Biochemist: The target is a bacterial type II toxin-antitoxin system mRNA interferase toxin of the RelE/StbE family: MSPRFERQLKRFYRRNPQLRQRVRETFRSLELDPFQPRLRLHALRGNFEGFHAVRIDYSNRIILTLRIETKSIRLIDIGSHDEVYR

The starting nanobody, numbered sequentially along its chain, is: QVQLVESGGGLVRTGGSLRLSCAASGSFSGIDIAKWYRQAPGLQREWIATILEEDIAAYASSVEGRFTGSRENEETVYLYLNNLEPEDTAVYYCEVFIKARGRNYWGQGTQVTVSS

The two are predicted to dock like this:
């Protein structure tokens, strides 16, 4: 987990303390299988081409990169739709 | 008005390196997102990199590990091309999103030619 993502995560927890458990479950789901339907993993287009998003809840997302070939996930950002997509 | 210019292309041998530059000029508050593409003769234009505001980047698998994008400043973005192969021969384009203007801009392209 990068220092930048840790900062974004701390900010997200301050604004959404009630979501700590759901975020932890989302991280666990990503570790087990990022393709689980509940995560709603999808490639982003347009200005964010090359990045992906998964769903925390109706309003909140995690932005990430995914390399199937190396089985690696890099967490980029977390927040509401307006906060992460500019 | 915003003007966007790519530069840094040229002829290099296999294994060589180049630095491409994408520079914006005009009245604005800076580049928010930069993307790089390339187009080889007879092929469709291919996305190769997206560079966000804090040097966070994503790359196409064909170039990852060899190409690196970075920000020089709010007006200039670089793409470092390393370990070049003949298959990297193409015109390279940048596209930038400028939030202050609410739109994307394209450069004219810069030719990269890699000889064997």
């Amino acid at each position: 987990m990068s220092p930048r993502f840790e900062r974004q995560l701390k900010r997200f927890y301050r604004r959404n303390p009630q979501l700590r458990q759901r975020v932890r479950e989302t991280f666990r789901s990503l570790e087990l299988d990022p393709f689980q339907p509940r995560l709603r993993l999808h490639a982003l287009r347009g200005n964010f081409e090359g990045f992906h998003a998964v769903r925390i809840d109706y309003s909140n997302r995690i932005i990430l990169t995914l390399r199937i070939e190396t089985k690696s996930i890099r967490l980029i950002d977390i927040g509401s739709h307006d906060e992460v997509y500019r | 008005q915003v003007q966007l210019v790519e530069s840094g292309g040229g002829l290099v041998r296999t294994g060589g390196s180049l630095r491409l530059s994408c520079a914006a000029s005009g009245s604005f508050s800076g580049i928010d997102i930069a993307k790089w593409y390339r187009q080889a003769p007879g092929l469709q234009r291919e996305w190769i990199a997206t560079i966000l505001e804090e040097d966070i980047a994503a790359y196409a698998s064909s170039v990852e590990g060899r190409f690196t994008g970075s920000r020089e400043n709010e007006e200039t973005v670089y793409l470092y091309l390393n370990n070049l192969e003949p298959e990297d021969t193409a015109v390279y384009y940048c596209e930038v999103f400028i939030k202050a203007r609410g739109r994307n801009y394209w450069g004219q392209g810069t030719q990269v030619t890699v000889s064997s």

Structural biologist: All structures and outcomes here are computed rather than measured, so real binding may differ.

Biochemist: The first trial is p.Ile56Phe, in CDR2. Does it help or hurt?

Structural biologist: It is predicted to help. Isoleucine already rests against the target's Arg4, Phe51 and Ile76. Phenylalanine keeps those and reaches Phe48, Ile63 and Asp77, probably because its ring fills this largely hydrophobic patch better. The binder's Asp55 also gains salt bridges to the target's Arg4 and Arg7. This becomes the best design so far, and each trial builds on whichever design holds that place.

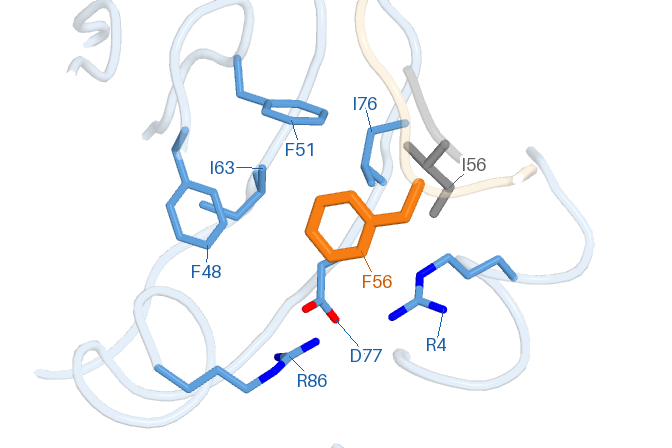
The binder's p.Ile56Phe near target Arg4, Phe48, Phe51 and Ile76, with the old side chain gray, the new one orange and target residues blue. Throughout, dashed lines are the polar contacts of just the one model drawn; the description keeps to bonds found in a majority of the models.

Biochemist: Is p.Lys35Ser, in CDR1, a favourable change?

Structural biologist: No, it is predicted to be unfavourable. Lysine reaches into a target loop, hydrogen-bonding to the Gly46 backbone, lying against Asn47 and forming a salt bridge with Glu49. Serine, short and uncharged, only grazes Asn47. Lysine stays.

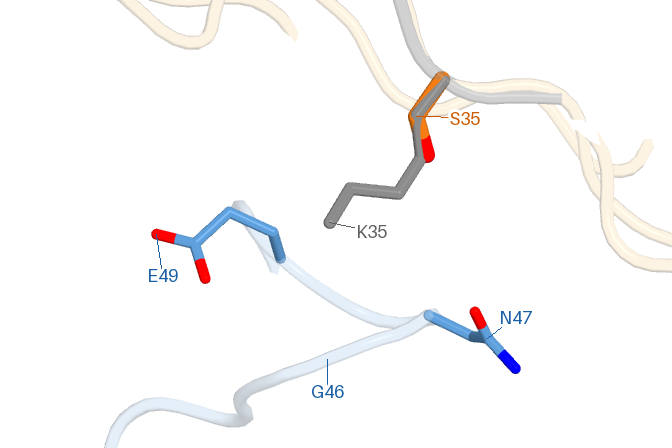
The binder's p.Lys35Ser beside target Gly46, Asn47 and Glu49.

Biochemist: Does the p.Ala58Glu variant, in CDR2, hold the target more tightly?

Structural biologist: Seemingly not; its predicted grip loosens greatly. Alanine sits against the target's Gly50 and Phe51. Glutamate keeps both, adding Thr65 and a salt bridge to Arg67, but the binder's Lys35 loses its bridge to the target's Glu49. The larger side chain may shift the binder at a cost the new contacts cannot repay. Alanine stays.

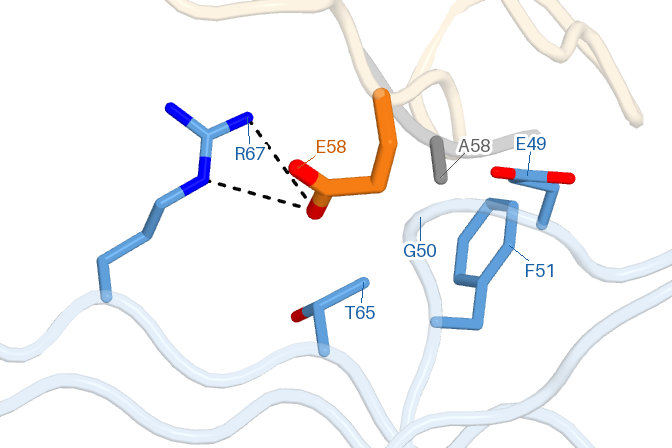
The binder's p.Ala58Glu near target Gly50, Phe51, Thr65 and Arg67.

Biochemist: With p.Leu52Thr in CDR2, plus p.Lys99Glu and p.Asn104Gly in CDR3, is the binder stronger or weaker?

Structural biologist: Much weaker, by prediction. Leucine's packing on the target's Phe48 and Phe51, lysine's glancing touch on Arg86 and asparagine's hydrogen bond to Asn47 all disappear, and no replacement makes a lasting contact. The blame cannot be divided, and none is kept.

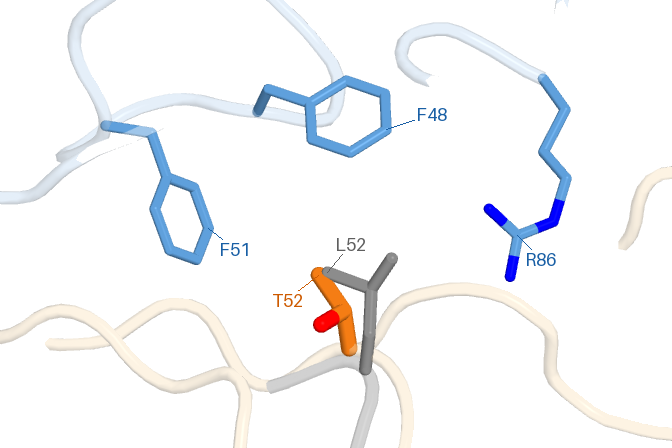
The binder's p.Leu52Thr near target Phe48, Phe51 and Arg86.

Biochemist: Say we put in p.Phe56Trp. Gain, loss or no real change?

Structural biologist: A predicted loss. Tryptophan still meets the target's Arg4, Phe51, Ile76 and Asp77, but gives up Phe48 and Ile63, and the binder's Asp55 loses its salt bridge to Arg4. The double ring probably fits the patch less well, so phenylalanine stays.

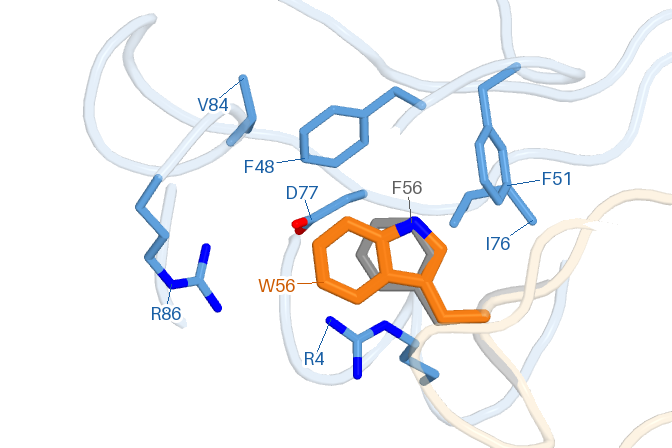
The binder's p.Phe56Trp among target Arg4, Phe48, Phe51, Ile76 and Asp77.

Biochemist: Do p.Ile33Val in CDR1, with p.Glu53Asp and p.Phe56Tyr in CDR2, help or hurt?

Structural biologist: Neither, in the prediction. Valine keeps the target's Asn47 but loses Phe48. Aspartate forms a salt bridge with Arg4, which glutamate only brushed. Tyrosine retains phenylalanine's contacts except Ile63. Small gains and losses may cancel, and the best design so far is unchanged.

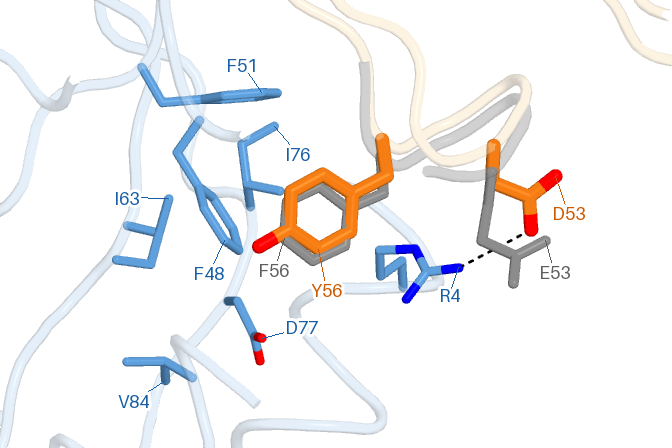
The binder's p.Phe56Tyr and p.Glu53Asp near target Arg4, Phe48, Phe51 and Ile76.

Biochemist: Would p.Phe56Met be favourable for binding?

Structural biologist: No, it is expected to be unfavourable. Of the ring's partners on the target, methionine keeps only Arg4 and Ile76. The binder's Glu54 takes over from Asp55 in pairing with the target's Arg4 and Arg7. A flexible hydrophobic chain apparently cannot replace a flat ring here, so it is dropped.

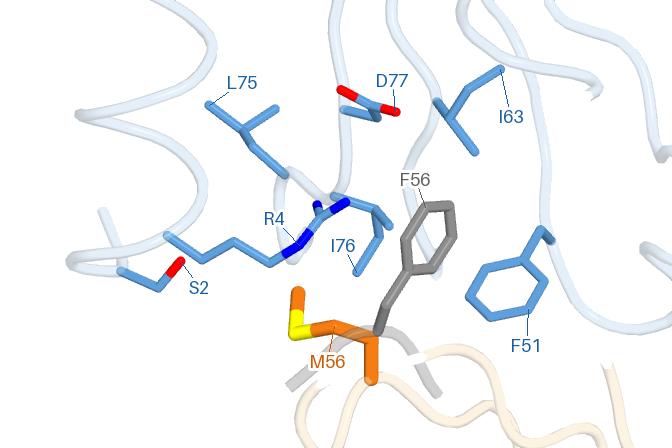
The binder's p.Phe56Met near target Arg4, Phe51 and Ile76.

Biochemist: Does the p.Leu52Asp variant hold on more tightly?

Structural biologist: Seemingly not; the modelled grip is far looser. Aspartate keeps the target's Phe51 and pairs with Arg4, but loses Phe48, while the binder's Asp55 loses both its salt bridges. A short, charged group is probably costly to bury beside those aromatic rings. Leucine stays.

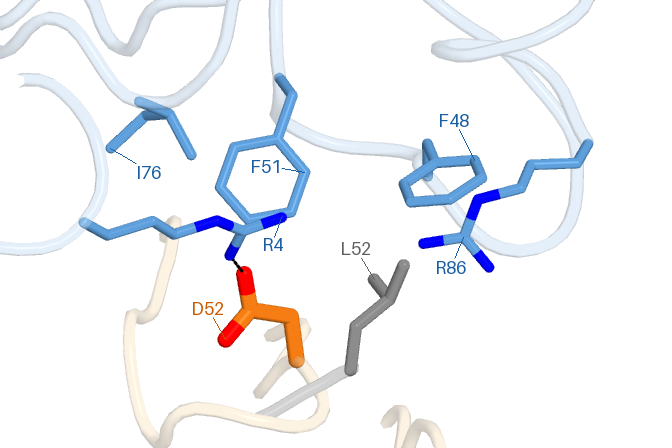
The binder's p.Leu52Asp near target Arg4, Phe48 and Phe51.

Biochemist: Would p.Asn104Asp make a stronger or weaker binder?

Structural biologist: Weaker, as computed. Asparagine hydrogen-bonds to the target's Asn47, whereas aspartate hardly meets it, and the binder's Lys35 loses its packing there too. The shapes are alike, so the missing amide donor or the added charge may be responsible. Asparagine stays.

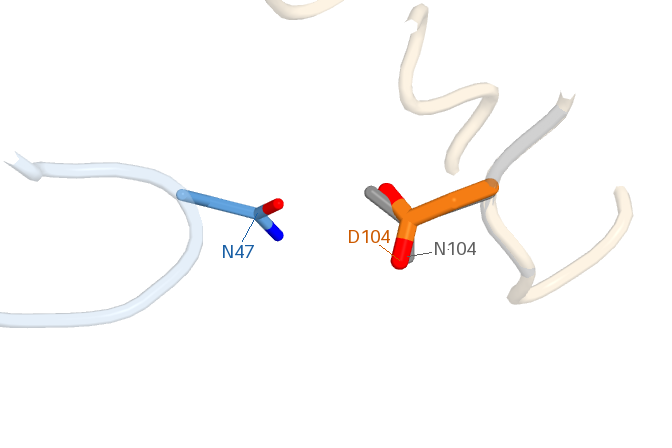
The binder's p.Asn104Asp beside target Asn47.

Biochemist: Say we combine p.Leu52Arg, p.Phe56Tyr and p.Lys99Arg. Gain, loss or no real change?

Structural biologist: A predicted gain. The binder's Arg52 gives up the target's Phe51 but still lies against Phe48, and hydrogen-bonds to the backbone of Arg86, the target's last residue. The binder's Arg99 bonds to that backbone too and packs on Arg86, which lysine only skimmed. Tyrosine again keeps the ring's contacts except Ile63. Securing the target's tail may explain the gain, though no mutation can be credited alone. All three enter the best design so far.

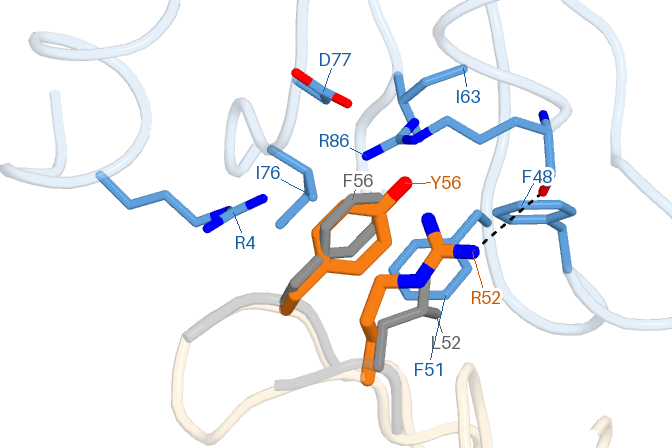
The binder's p.Phe56Tyr and p.Leu52Arg near target Phe48, Phe51, Ile76 and Arg86.

Biochemist: Does p.Tyr56Arg help or hurt?

Structural biologist: It hurts badly in the prediction. Arginine forms a salt bridge with the target's Asp77, but loses Phe48 and Phe51 and brings positive charge close to Arg4. The binder's Arg99 also loses its hydrogen bond to the tail. Repulsion and lost aromatic packing probably outweigh the new bridge. Tyrosine stays.

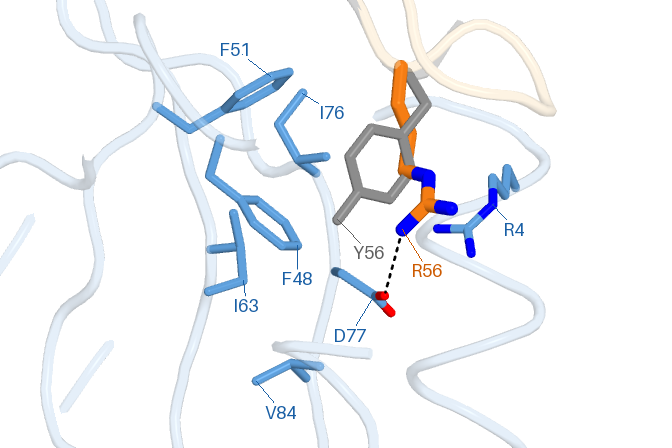
The binder's p.Tyr56Arg among target Arg4, Phe48, Phe51 and Asp77.

Biochemist: Is p.Asn104Leu a favourable change?

Structural biologist: No, it is predicted to be very unfavourable. Leucine cannot make asparagine's hydrogen bond to the target's Asn47 and scarcely reaches it. That again suggests a need for the amide, although the contacts don't explain so large a drop. It is not kept.

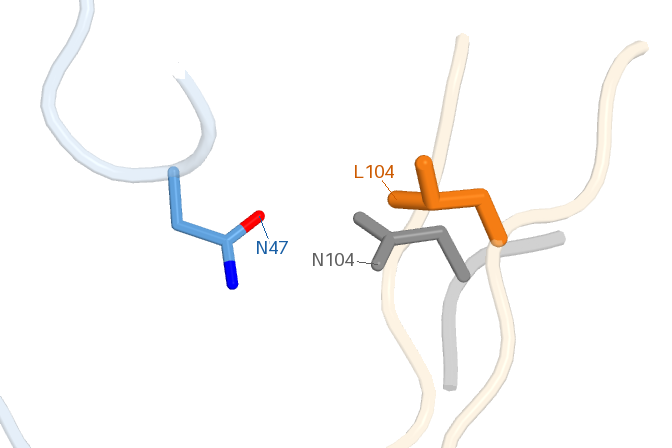
The binder's p.Asn104Leu beside target Asn47.

Biochemist: Does a variant with p.Lys35His, p.Tyr56Arg and, in CDR2, p.Thr50Ile hold on more tightly?

Structural biologist: Seemingly not; it is predicted to fare far worse, with no reliable placement on the target, so new contacts cannot be read. The original lysine bonds to the target's Gly46 and Glu49, tyrosine covers the hydrophobic patch, and threonine hydrogen-bonds to the Glu49 backbone and touches Phe51. Since p.Tyr56Arg is very damaging alone, the other two cannot be judged. All are discarded.

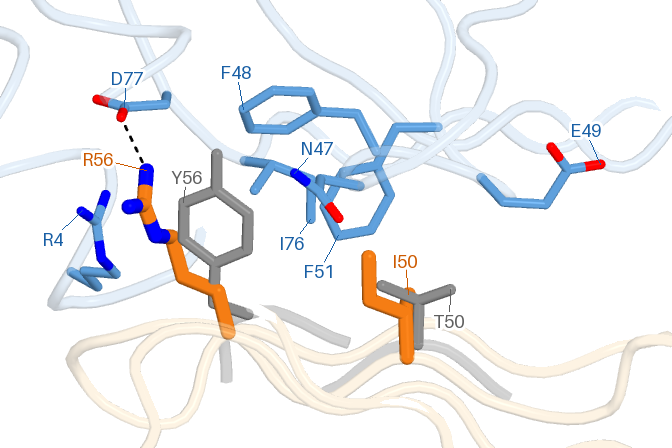
The binder's p.Tyr56Arg and p.Thr50Ile near target Arg4, Phe48, Glu49 and Phe51.

Biochemist: Would p.Tyr56Lys leave the binder stronger or weaker?

Structural biologist: Far weaker, by prediction. Like arginine, lysine pairs with the target's Asp77 but sits near the positive Arg4 and abandons Phe48 and Phe51. The repeat suggests that this position suits a neutral ring better than a positive charge. Tyrosine stays.

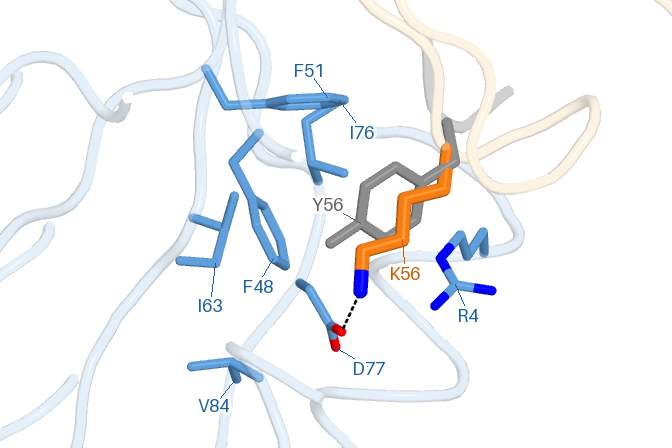
The binder's p.Tyr56Lys among target Arg4, Phe48, Phe51 and Asp77.

Biochemist: Say we introduce p.Lys35Ile. Gain, loss or no real change?

Structural biologist: A computed loss. Isoleucine only brushes the target's Gly46 and Asn47, without lysine's hydrogen bond or its salt bridge to Glu49. The binder's Ile33 also slips off the target's Phe48. As with serine, the missing reach and charge are the likely cause, so lysine stays.

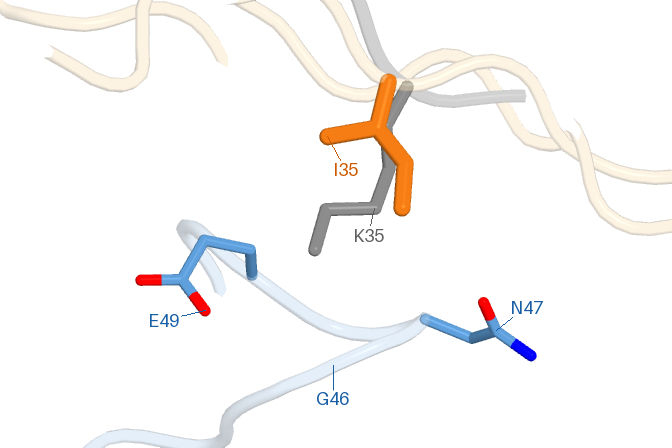
The binder's p.Lys35Ile beside target Gly46, Asn47 and Glu49.

Biochemist: Does p.Asp55Tyr, in CDR2, help or hurt?

Structural biologist: It is predicted to help. By now aspartate merely rests on the target's Arg4, with no salt bridge. Tyrosine spreads across Ser2, Pro3 and Arg4, while the binder's Glu53 gains packing and a salt bridge with Arg4. The ring probably adds useful surface while its neighbour supplies the charge. This mutation is kept.

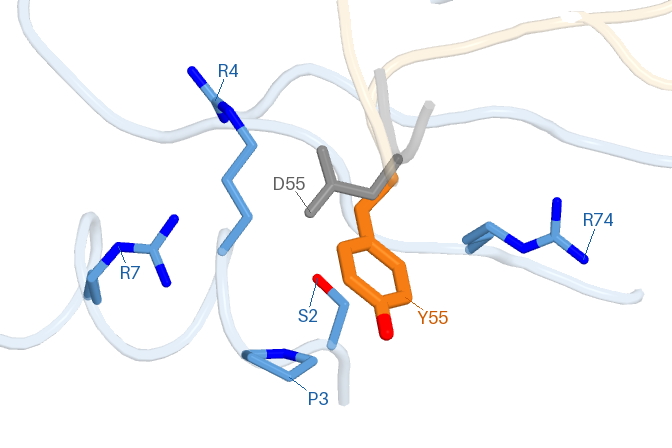
The binder's p.Asp55Tyr near target Ser2, Pro3 and Arg4.

Biochemist: Which design is best overall?

Structural biologist: That last one, which differs from the start by p.Leu52Arg, p.Asp55Tyr, p.Ile56Tyr and p.Lys99Arg. It is predicted to bind far better, with a confidently modelled interface.

Its sequence is: QVQLVESGGGLVRTGGSLRLSCAASGSFSGIDIAKWYRQAPGLQREWIATIREEYYAAYASSVEGRFTGSRENEETVYLYLNNLEPEDTAVYYCEVFIRARGRNYWGQGTQVTVSS

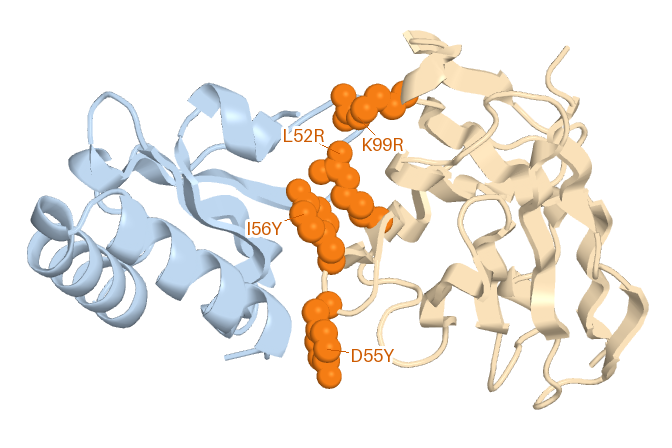
The whole final complex, with the target pale blue, the binder pale orange and the side chains that differ from the start as orange spheres.

Biochemist: So what does this target want from a binder?

Structural biologist: The predictions favour a single aromatic ring, phenylalanine or tyrosine, at binder position 56, against the target's Arg4, Phe51 and Ile76. They favour tyrosine at 55 over the target's N-terminus, with the binder's Glu53 pairing with Arg4. The target's loop from Gly46 to Gly50 appears to want precise polar partners: lysine at 35 and asparagine at 104. The binder's Thr50 also bonds there, though it is never varied alone. Arginines at 52 and 99 reach the backbone of the target's Arg86, but are supported only as part of a combination.

The predictions disfavour positive charge, tryptophan or methionine at binder position 56, aspartate at 52, glutamate in place of the small Ala58, and giving up the hydrogen bonds at 35 or 104. They also caution against chasing salt bridges: those gained at 52, 56 and 58 all come with lost contacts and much weaker predicted binding.